Researcher: The target is the RRM domain of mitochondrial escape protein 2 from Chaetomium globosum: SRLKIEFVPAKNSEPPTELSQESLYSLFRRYGKISDITSQAPDSKVLPKFAYVDFVLVRDAILARNCIHGFVLQEEGSKSLTRLRLSYEQR

The starting antibody Fv, with heavy (H:) and light (L:) chains each numbered sequentially, is: VH: QVQLVQSGAEVKKPGASVKVSCKAFGYTSTDYAFHWVRQAPGQGLEWVGWIKLEYGITNYAQKFQGRVTMTRDTSISTAYMELSRLRSDDTAVYYCARLEPSRVEDVIWGQGTMVTVSS VL: DIQMTQSPSSVSASVGDRVTIACRASESTLGVKNWYQQRPGKAPQLLIYAISNLQSGVPSRFSGSGSGTDFTLTINSLQPEDFATYYCQQLYLWLMTFGGGTKLEIK

Folding the sequences together gives this model.
Amino acid sequence: SRLKIEFVPAKNSEPPTELSQESLYSLFRRYGKISDITSQAPDSKVLPKFAYVDFVLVRDAILARNCIHGFVLQEEGSKSLTRLRLSYEQR
Amino acid sequence: QVQLVQSGAEVKKPGASVKVSCKAFGYTSTDYAFHWVRQAPGQGLEWVGWIKLEYGITNYAQKFQGRVTMTRDTSISTAYMELSRLRSDDTAVYYCARLEPSRVEDVIWGQGTMVTVSS
Amino acid sequence: DIQMTQSPSSVSASVGDRVTIACRASESTLGVKNWYQQRPGKAPQLLIYAISNLQSGVPSRFSGSGSGTDFTLTINSLQPEDFATYYCQQLYLWLMTFGGGTKLEIK
Repeated sequence: SRLKIEFVPAKNSEPPTELSQESLYSLFRRYGKISDITSQAPDSKVLPKFAYVDFVLVRDAILARNCIHGFVLQEEGSKSLTRLRLSYEQR
Repeated sequence: QVQLVQSGAEVKKPGASVKVSCKAFGYTSTDYAFHWVRQAPGQGLEWVGWIKLEYGITNYAQKFQGRVTMTRDTSISTAYMELSRLRSDDTAVYYCARLEPSRVEDVIWGQGTMVTVSS
Repeated sequence: DIQMTQSPSSVSASVGDRVTIACRASESTLGVKNWYQQRPGKAPQLLIYAISNLQSGVPSRFSGSGSGTDFTLTINSLQPEDFATYYCQQLYLWLMTFGGGTKLEIK
């Protein structure tokens, strides 16, 4: 019931914007009960940047991925675009 | 080049249903969604809903919940919108639009389908 | 629900004028903000995406700007072919929201 959310560029020219845990909760809570949200350490060098969202129910994680995967977001007043890439993570 | 071709104009009586088709031609990604947008004569653009082609997942504008059904047939690259219990204020041009999820500038519109609801 | 409020609802201007159209979102979101042009009898066409990026083939007299909830479309040196209705639009996840439109009439 764990989703991995990767923050990938929507265009080649700019680094993507990570979403905060508060933003992830607001975005994903509509699909079911969330048991945890885990962010990458601030100084991690792993790319693309990512976070985990854990649902209580597997079916809610499946719906969330099917609905959210591939969407592009834009920070207020920014030219920076971020595409969300969702995959399932065991454990 | 990708092109969206919609079914022809429809004239319906109040209480009937209409089903509009939108067929994609040309090279396309399999990970995209079809939006439906309508425009009553002399009025602005109004979003009806969308369908994600791969799994048929839908979301409808609240105004249309319970009256609209969006489906697709991936074998012929076609999306459908069916609107039931028609009334005169459903008279509009209905557009489909394909959105490439990874490139926001890659949007293609169909030519529109006029649906006229009159007694 | 996110609403997009567009002003003015119509404007009449002469060739060569500068026209500015405003759009305000009812709340701040991470949605992508775009501008569409619709000529009479035609499907809408994407003009500007992500606030300020011109779509391919759009003349440089068009520009977009904005931040927060306030966005503008500016047409410098209006041309006869710019007669159209302009819509601001937000794409937030699966939600597509349009402003009410601004009809631009050329004197």

Modeller: All structures and outcomes here are computed predictions, untested by experiment.

Researcher: Is predicted binding lower or higher after H:K52N in CDR-H2 and L:S52V in CDR-L2?

Modeller: Higher, so this becomes the reference, the design we edit and compare against. H:Lys52's hydrogen bonds to the target's Asn66 and His69 backbone disappear, and neither new residue makes a lasting contact. The gain may be indirect, as L:Leu30 and L:Tyr92 now reach target Ser23 and Leu27, respectively.

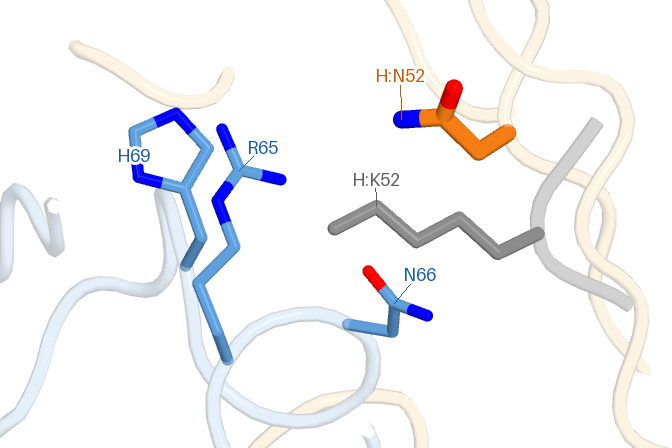
H:K52N, with the old side chain gray, the new one orange, and target Arg65, Asn66 and His69 blue. These views use one predicted model apiece and draw its polar contacts as dashes; the description keeps to bonds found in a majority of the models.

Researcher: Is H:S102Y in CDR-H3, with L:Y92P and L:W94L in CDR-L3, an upgrade?

Modeller: No, it's a large predicted downgrade. In the reference, H:Ser102 grazes target Arg83, L:Tyr92 rests on Leu27 and Leu73, and L:Trp94 on Cys67. Losing two aromatic rings could be costly, but the variant cannot be placed reliably, so the cause is uncertain.

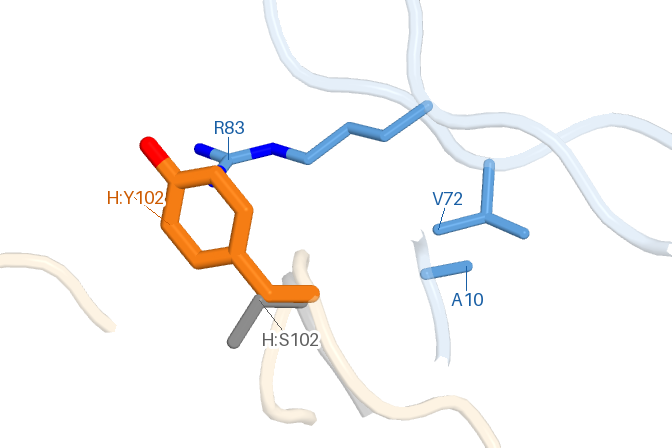
H:S102Y laid onto the earlier pose, near target Ala10, Val72 and Arg83.

Researcher: Do H:N52R and H:I57V in CDR-H2, with L:N53E in CDR-L2, damage the interface?

Modeller: No, predicted binding benefits, and all three join the reference. H:Arg52 hydrogen-bonds to the target's Asn66 and His69 backbone; its long, positive side chain plausibly suits the carbonyls at this helix end. H:Val57 settles against Asn66 and Cys67, and H:Ser102 gains a backbone bond to Gly70. L:Glu53 only skims target Lys11, as asparagine does.

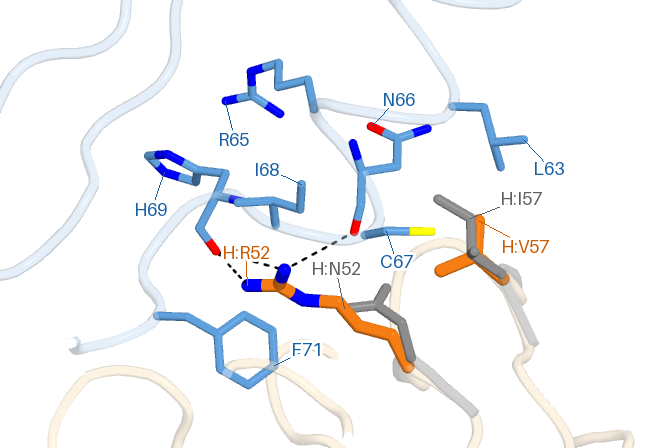
H:N52R and H:I57V near target Asn66, Cys67 and His69, with the old binder laid onto the new pose.

Researcher: With H:L53F in CDR-H2, plus L:I51L and L:V52S in CDR-L2, does the binder become less sticky?

Modeller: No, it is modelled as stickier and becomes the reference. Packing at L:51 moves from target Gln74 to Gly77 in the adjoining loop, L:Ser52 eases off Lys79, and H:Phe53 has no stable contact. These changes don't clearly explain the gain.

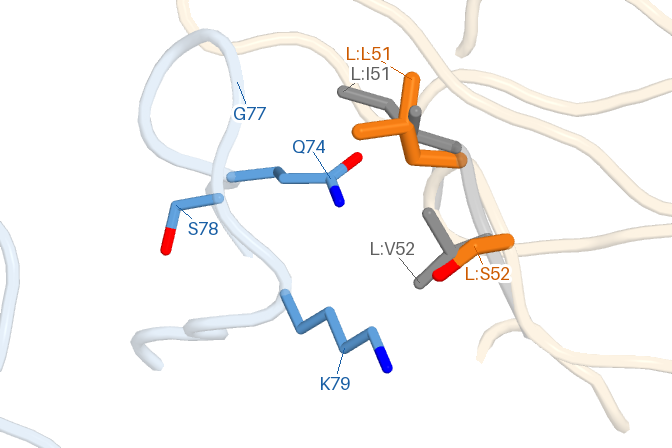
L:I51L and L:V52S beside target Gln74, Gly77 and Lys79.

Researcher: Does H:R52N with H:Y55G and L:K33R retain, exceed or fall short of the reference's binding?

Modeller: It is predicted to fall far short. H:Arg52's bonds to the target backbone at Asn66, Cys67 and His69 vanish, as do neighbouring H:Tyr55's bond to Arg65 and packing against Asn66. In CDR-L1, L:Arg33 keeps the backbone bond to Gln74, so the heavy-chain losses look responsible.

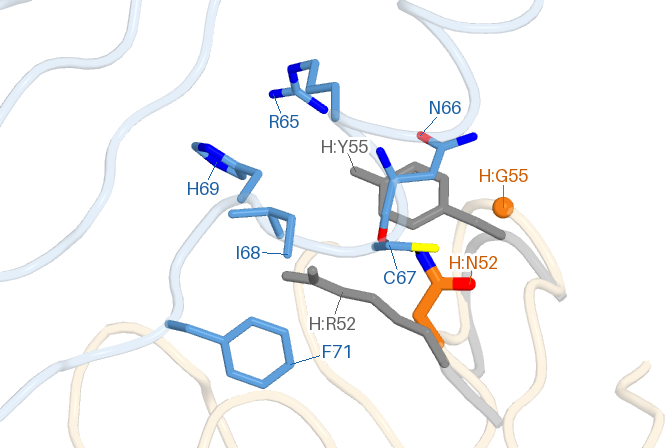
H:R52N and H:Y55G beside target Arg65, Asn66, Cys67 and His69.

Researcher: Do H:Y55H, L:V32Q and L:L93F reduce affinity?

Modeller: Yes, computed affinity decreases. H:His55 bonds to target Asn66 instead of Arg65, and L:Gln32 in CDR-L1 leaves Val72 for Leu81. In CDR-L3, L:Phe93 extends leucine's contacts with Leu27 and Phe71 to Ile68, Leu73 and Leu84, yet broader hydrophobic coverage doesn't carry this combination.

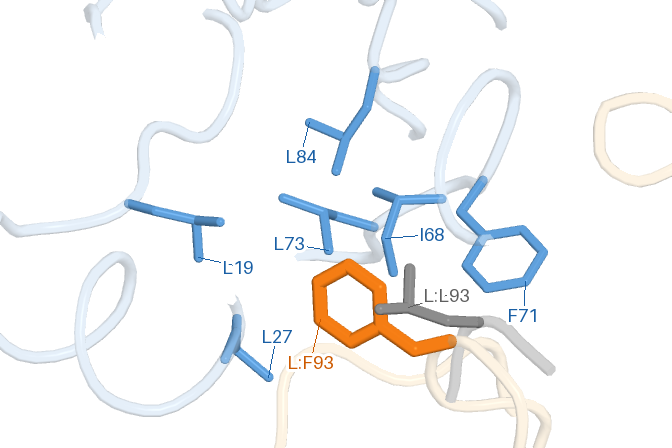
L:L93F among target Leu27, Ile68, Phe71, Leu73 and Leu84.

Researcher: Is binding lower or higher after L:L30A in CDR-L1, with L:A50H and L:S52D in CDR-L2?

Modeller: Lower, by prediction. L:Ala30 and L:His50 preserve the backbone bonds to target Gln74, and L:Asp52 adds a salt bridge to Lys79. However, the short alanine misses Thr17 and H:Ser102 loses its Gly70 bond, which may outweigh the new charge pair.

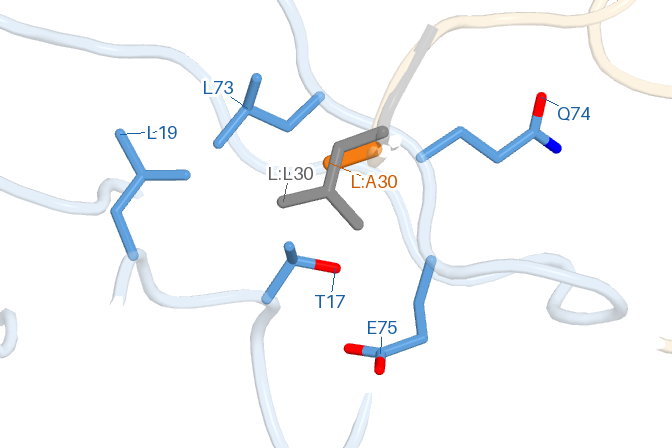
L:L30A near target Thr17, Leu73 and Gln74.

Researcher: Is H:T58K in CDR-H2 with H:E100K in CDR-H3 an upgrade?

Modeller: No, this step is a sideways move for predicted binding, and the reference stays. Neither position steadily engages the target before or after, which probably explains why the added positive charge matters little.

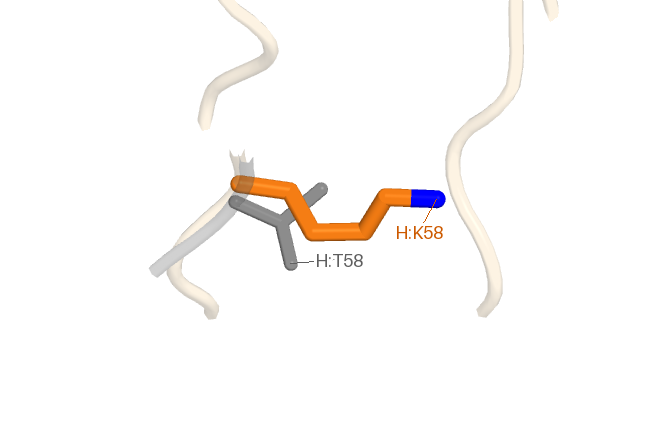
H:T58K, with no target residue close enough to show.

Researcher: Do H:R52L, L:L30Y and L:L51H damage the interface?

Modeller: Yes, binding is expected to suffer badly. No trustworthy pose emerges, so the fate of L:Leu30's contacts with target Thr17 and Leu73, and L:Leu51's with Gly77, is unknown. Chemically, a leucine side chain cannot supply H:Arg52's hydrogen bonds.

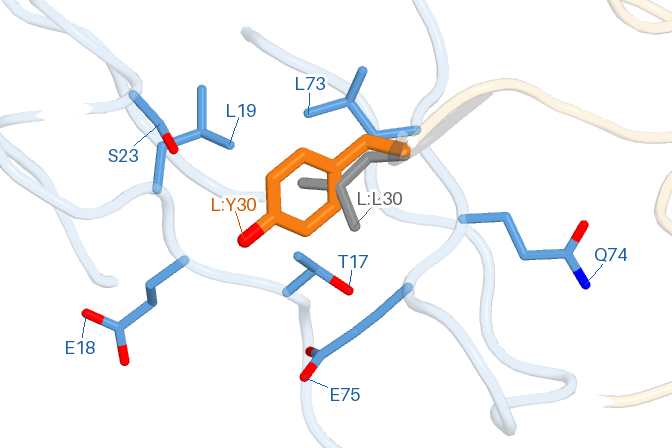
L:L30Y near target Thr17, Leu19, Leu73 and Gln74.

Researcher: With H:R52D, H:Y55D and L:S52R, is the binder less sticky?

Modeller: Yes, far less sticky in the prediction. The binder shifts, neither aspartate holds the target helix, and H:Val57 leaves Leu63, Asn66 and Cys67. Negative side chains are probably poor partners for the carbonyls there. L:Arg52 merely brushes target Ser78 and Lys79.

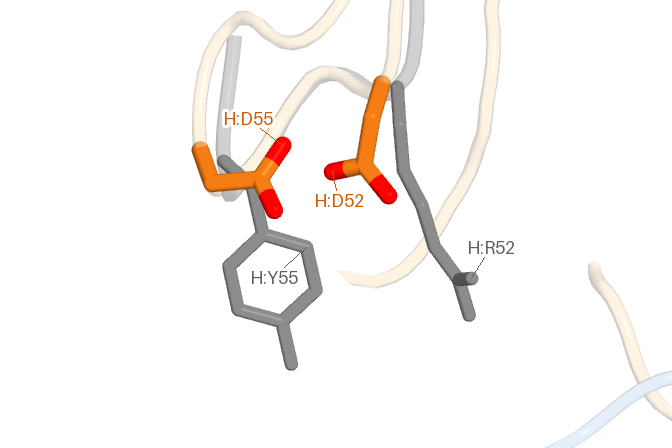
H:R52D and H:Y55D, with the old binder laid onto the new pose and no target residue near enough to draw.

Researcher: Does H:R52L with H:P101F and L:V32H match the reference's binding, exceed it or fall short?

Modeller: Predicted binding falls far short. The edits remove arginine's hydrogen-bond donors and add bulk where H:Pro101 in CDR-H3 meets target Phe71 and L:Val32 meets Val72. Crowding along that strand is possible, but the modelled complex is too uncertain to tell.

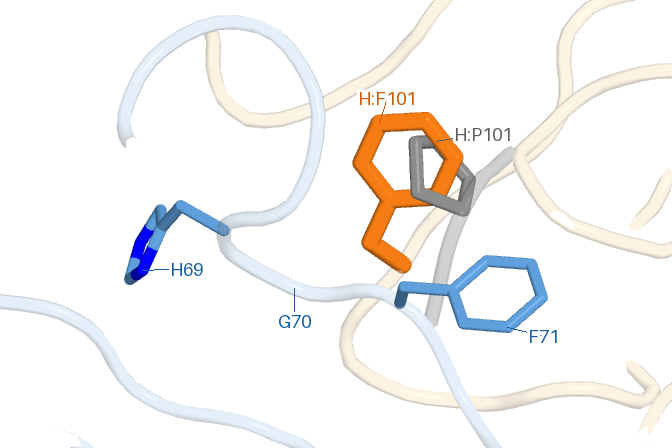
H:P101F beside target His69, Gly70 and Phe71.

Researcher: Do H:Y55Q, H:S102E and L:V32N reduce affinity?

Modeller: Yes, predicted affinity drops sharply. H:Glu102 gains a salt bridge to target Arg83 but loses the backbone bond to Gly70. H:Gln55 lacks tyrosine's bond to Arg65, and polar L:Asn32 gives up Val72. Again, a charge pair seems unable to offset the losses.

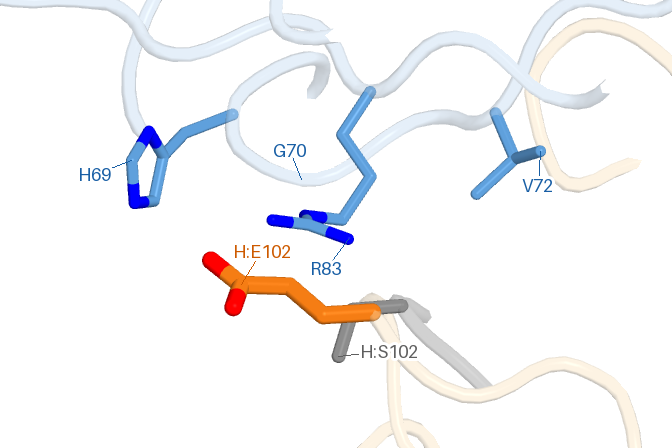
H:S102E near target Gly70, Val72 and Arg83.

Researcher: Is binding lower or higher after H:R52H, H:Y55I and L:E53N?

Modeller: Much lower, as modelled. H:His52 and H:Ile55 lose hold of the target helix, H:Val57 comes away too, and the binder repositions. L:53 makes only glancing contact either way, which points to CDR-H2 as the likelier cause.

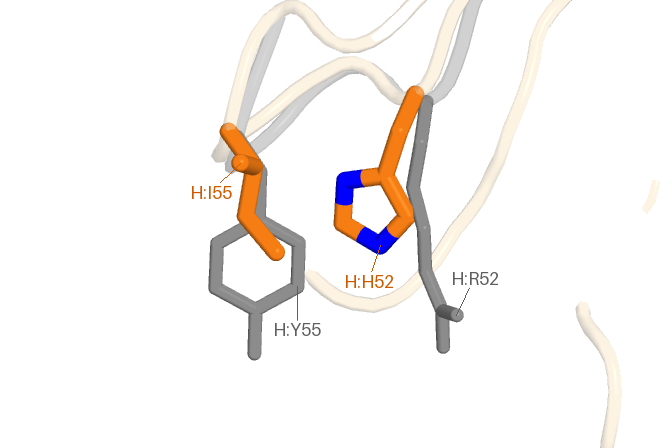
H:R52H and H:Y55I, with the old binder laid onto the new pose and no target residue in range.

Researcher: Is H:R52S with H:V57Q and L:V32L an upgrade?

Modeller: No, it's a predicted downgrade. H:Ser52 makes none of arginine's bonds, L:Leu32 moves from target Val72 to Gln74, and the backbone bonds from H:Ser102 and L:Lys33 disappear. H:Gln57 still lies against Leu63, Asn66 and Cys67, perhaps limiting the harm.

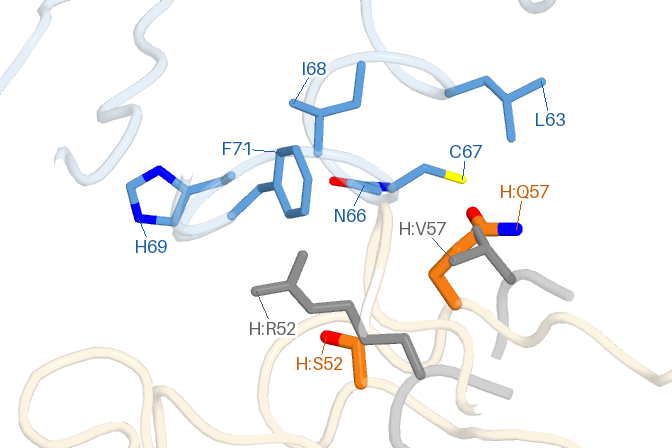
H:V57Q and H:R52S beside target Leu63, Asn66, Cys67 and His69.

Researcher: Do H:R52H, L:L51I and L:Y92L harm the interface?

Modeller: Yes, computed binding suffers greatly. Histidine seems too short to replace H:Arg52, and the unedited H:Tyr55 and H:Val57 also lose helix contacts. L:Ile51 trades target Gly77 for Gln74, while L:Leu92 scarcely reaches Leu73, where tyrosine packs.

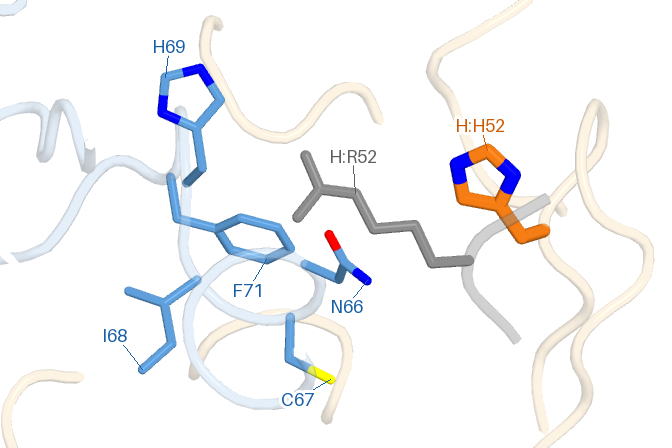
H:R52H near target Asn66, Cys67 and His69.

Researcher: With L:L30S, L:S52Q and L:L93K, does the binder become less sticky?

Modeller: Yes, it is predicted to be less sticky. L:Ser30 loses target Thr17, and L:Gln52 remains marginal at Lys79. L:Lys93 gives up leucine's packing against Leu27 and Phe71, suggesting that a charge suits this hydrophobic patch poorly.

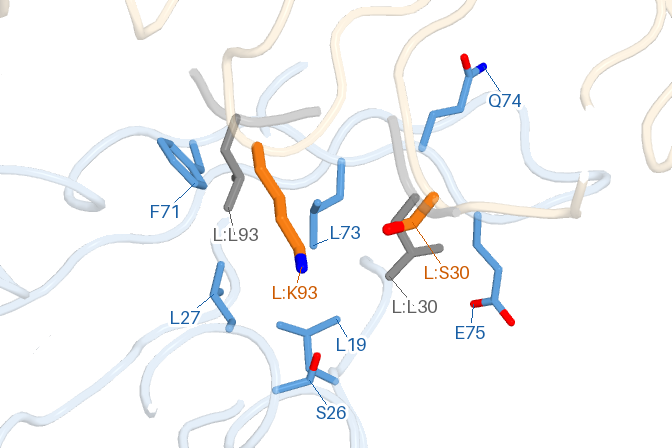
L:L30S and L:L93K near target Leu27, Phe71, Leu73 and Gln74.

Researcher: Does H:S29F in CDR-H1 with H:E100K retain, exceed or fall short of the reference's binding?

Modeller: It is expected to retain it, and the reference is unchanged. Neither the old nor the new residues make persistent contact with the target.

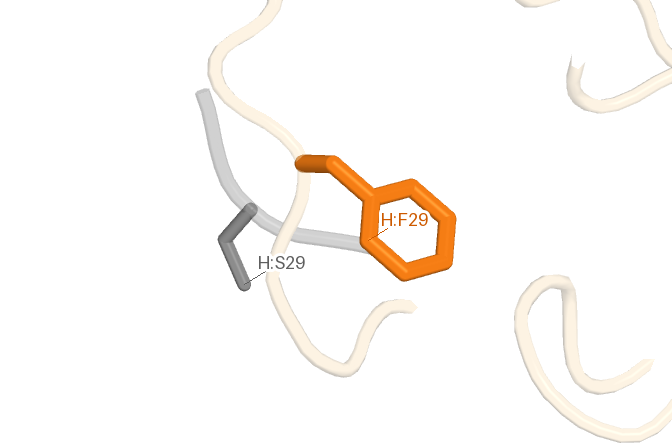
H:S29F, with no target residue close enough to draw.

Researcher: Which design comes out best overall?

Modeller: The one from step four, predicted to bind far better than the start. It carries H:K52R, H:L53F, H:I57V, L:I51L and L:N53E: VH: QVQLVQSGAEVKKPGASVKVSCKAFGYTSTDYAFHWVRQAPGQGLEWVGWIRFEYGVTNYAQKFQGRVTMTRDTSISTAYMELSRLRSDDTAVYYCARLEPSRVEDVIWGQGTMVTVSS VL: DIQMTQSPSSVSASVGDRVTIACRASESTLGVKNWYQQRPGKAPQLLIYALSELQSGVPSRFSGSGSGTDFTLTINSLQPEDFATYYCQQLYLWLMTFGGGTKLEIK

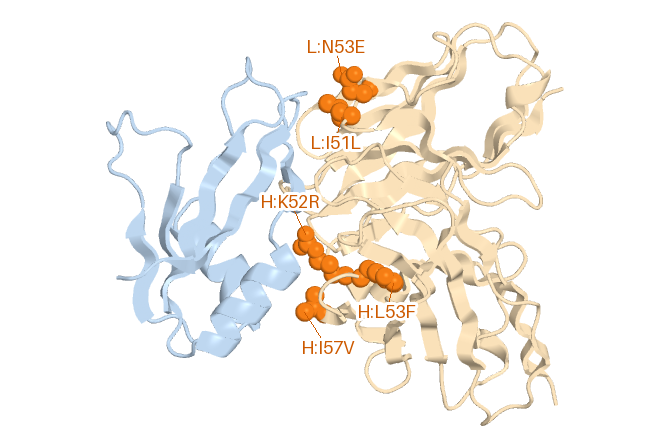
The whole final complex, with the target pale blue, the binder pale orange and side chains that differ from the start as orange spheres.

Researcher: What does this target want from a binder?

Modeller: Since the edits come in groups, preferences at single positions are inferences. At the target helix around Asn66, the predictions favor a long hydrogen-bond donor, H:Arg52, supported by an aromatic that also bonds, H:Tyr55, and compact packing from H:Val57. Every variant replacing that arginine fares worse, although the first step shows that lysine's bonds there can be given up.

Along the target strand from Gly70 to Gln74, they favor backbone bonds from H:Ser102, L:Leu30, L:Lys33 and L:Ala50, surrounded by nonpolar packing. H:Trp50, H:Pro101 and L:Leu93 cover Phe71, L:Val32 meets Val72, and L:Leu30 and L:Tyr92 cover Leu73. L:Trp94 adds contacts with target Arg30 and Tyr31.

The predictions disfavor combinations that shorten H:52, replace H:Tyr55 or L:Leu30, put polar groups at L:32 or L:93, or strip the CDR-L3 aromatics. New salt bridges to target Lys79 or Arg83 do not appear to repay lost packing and backbone bonds.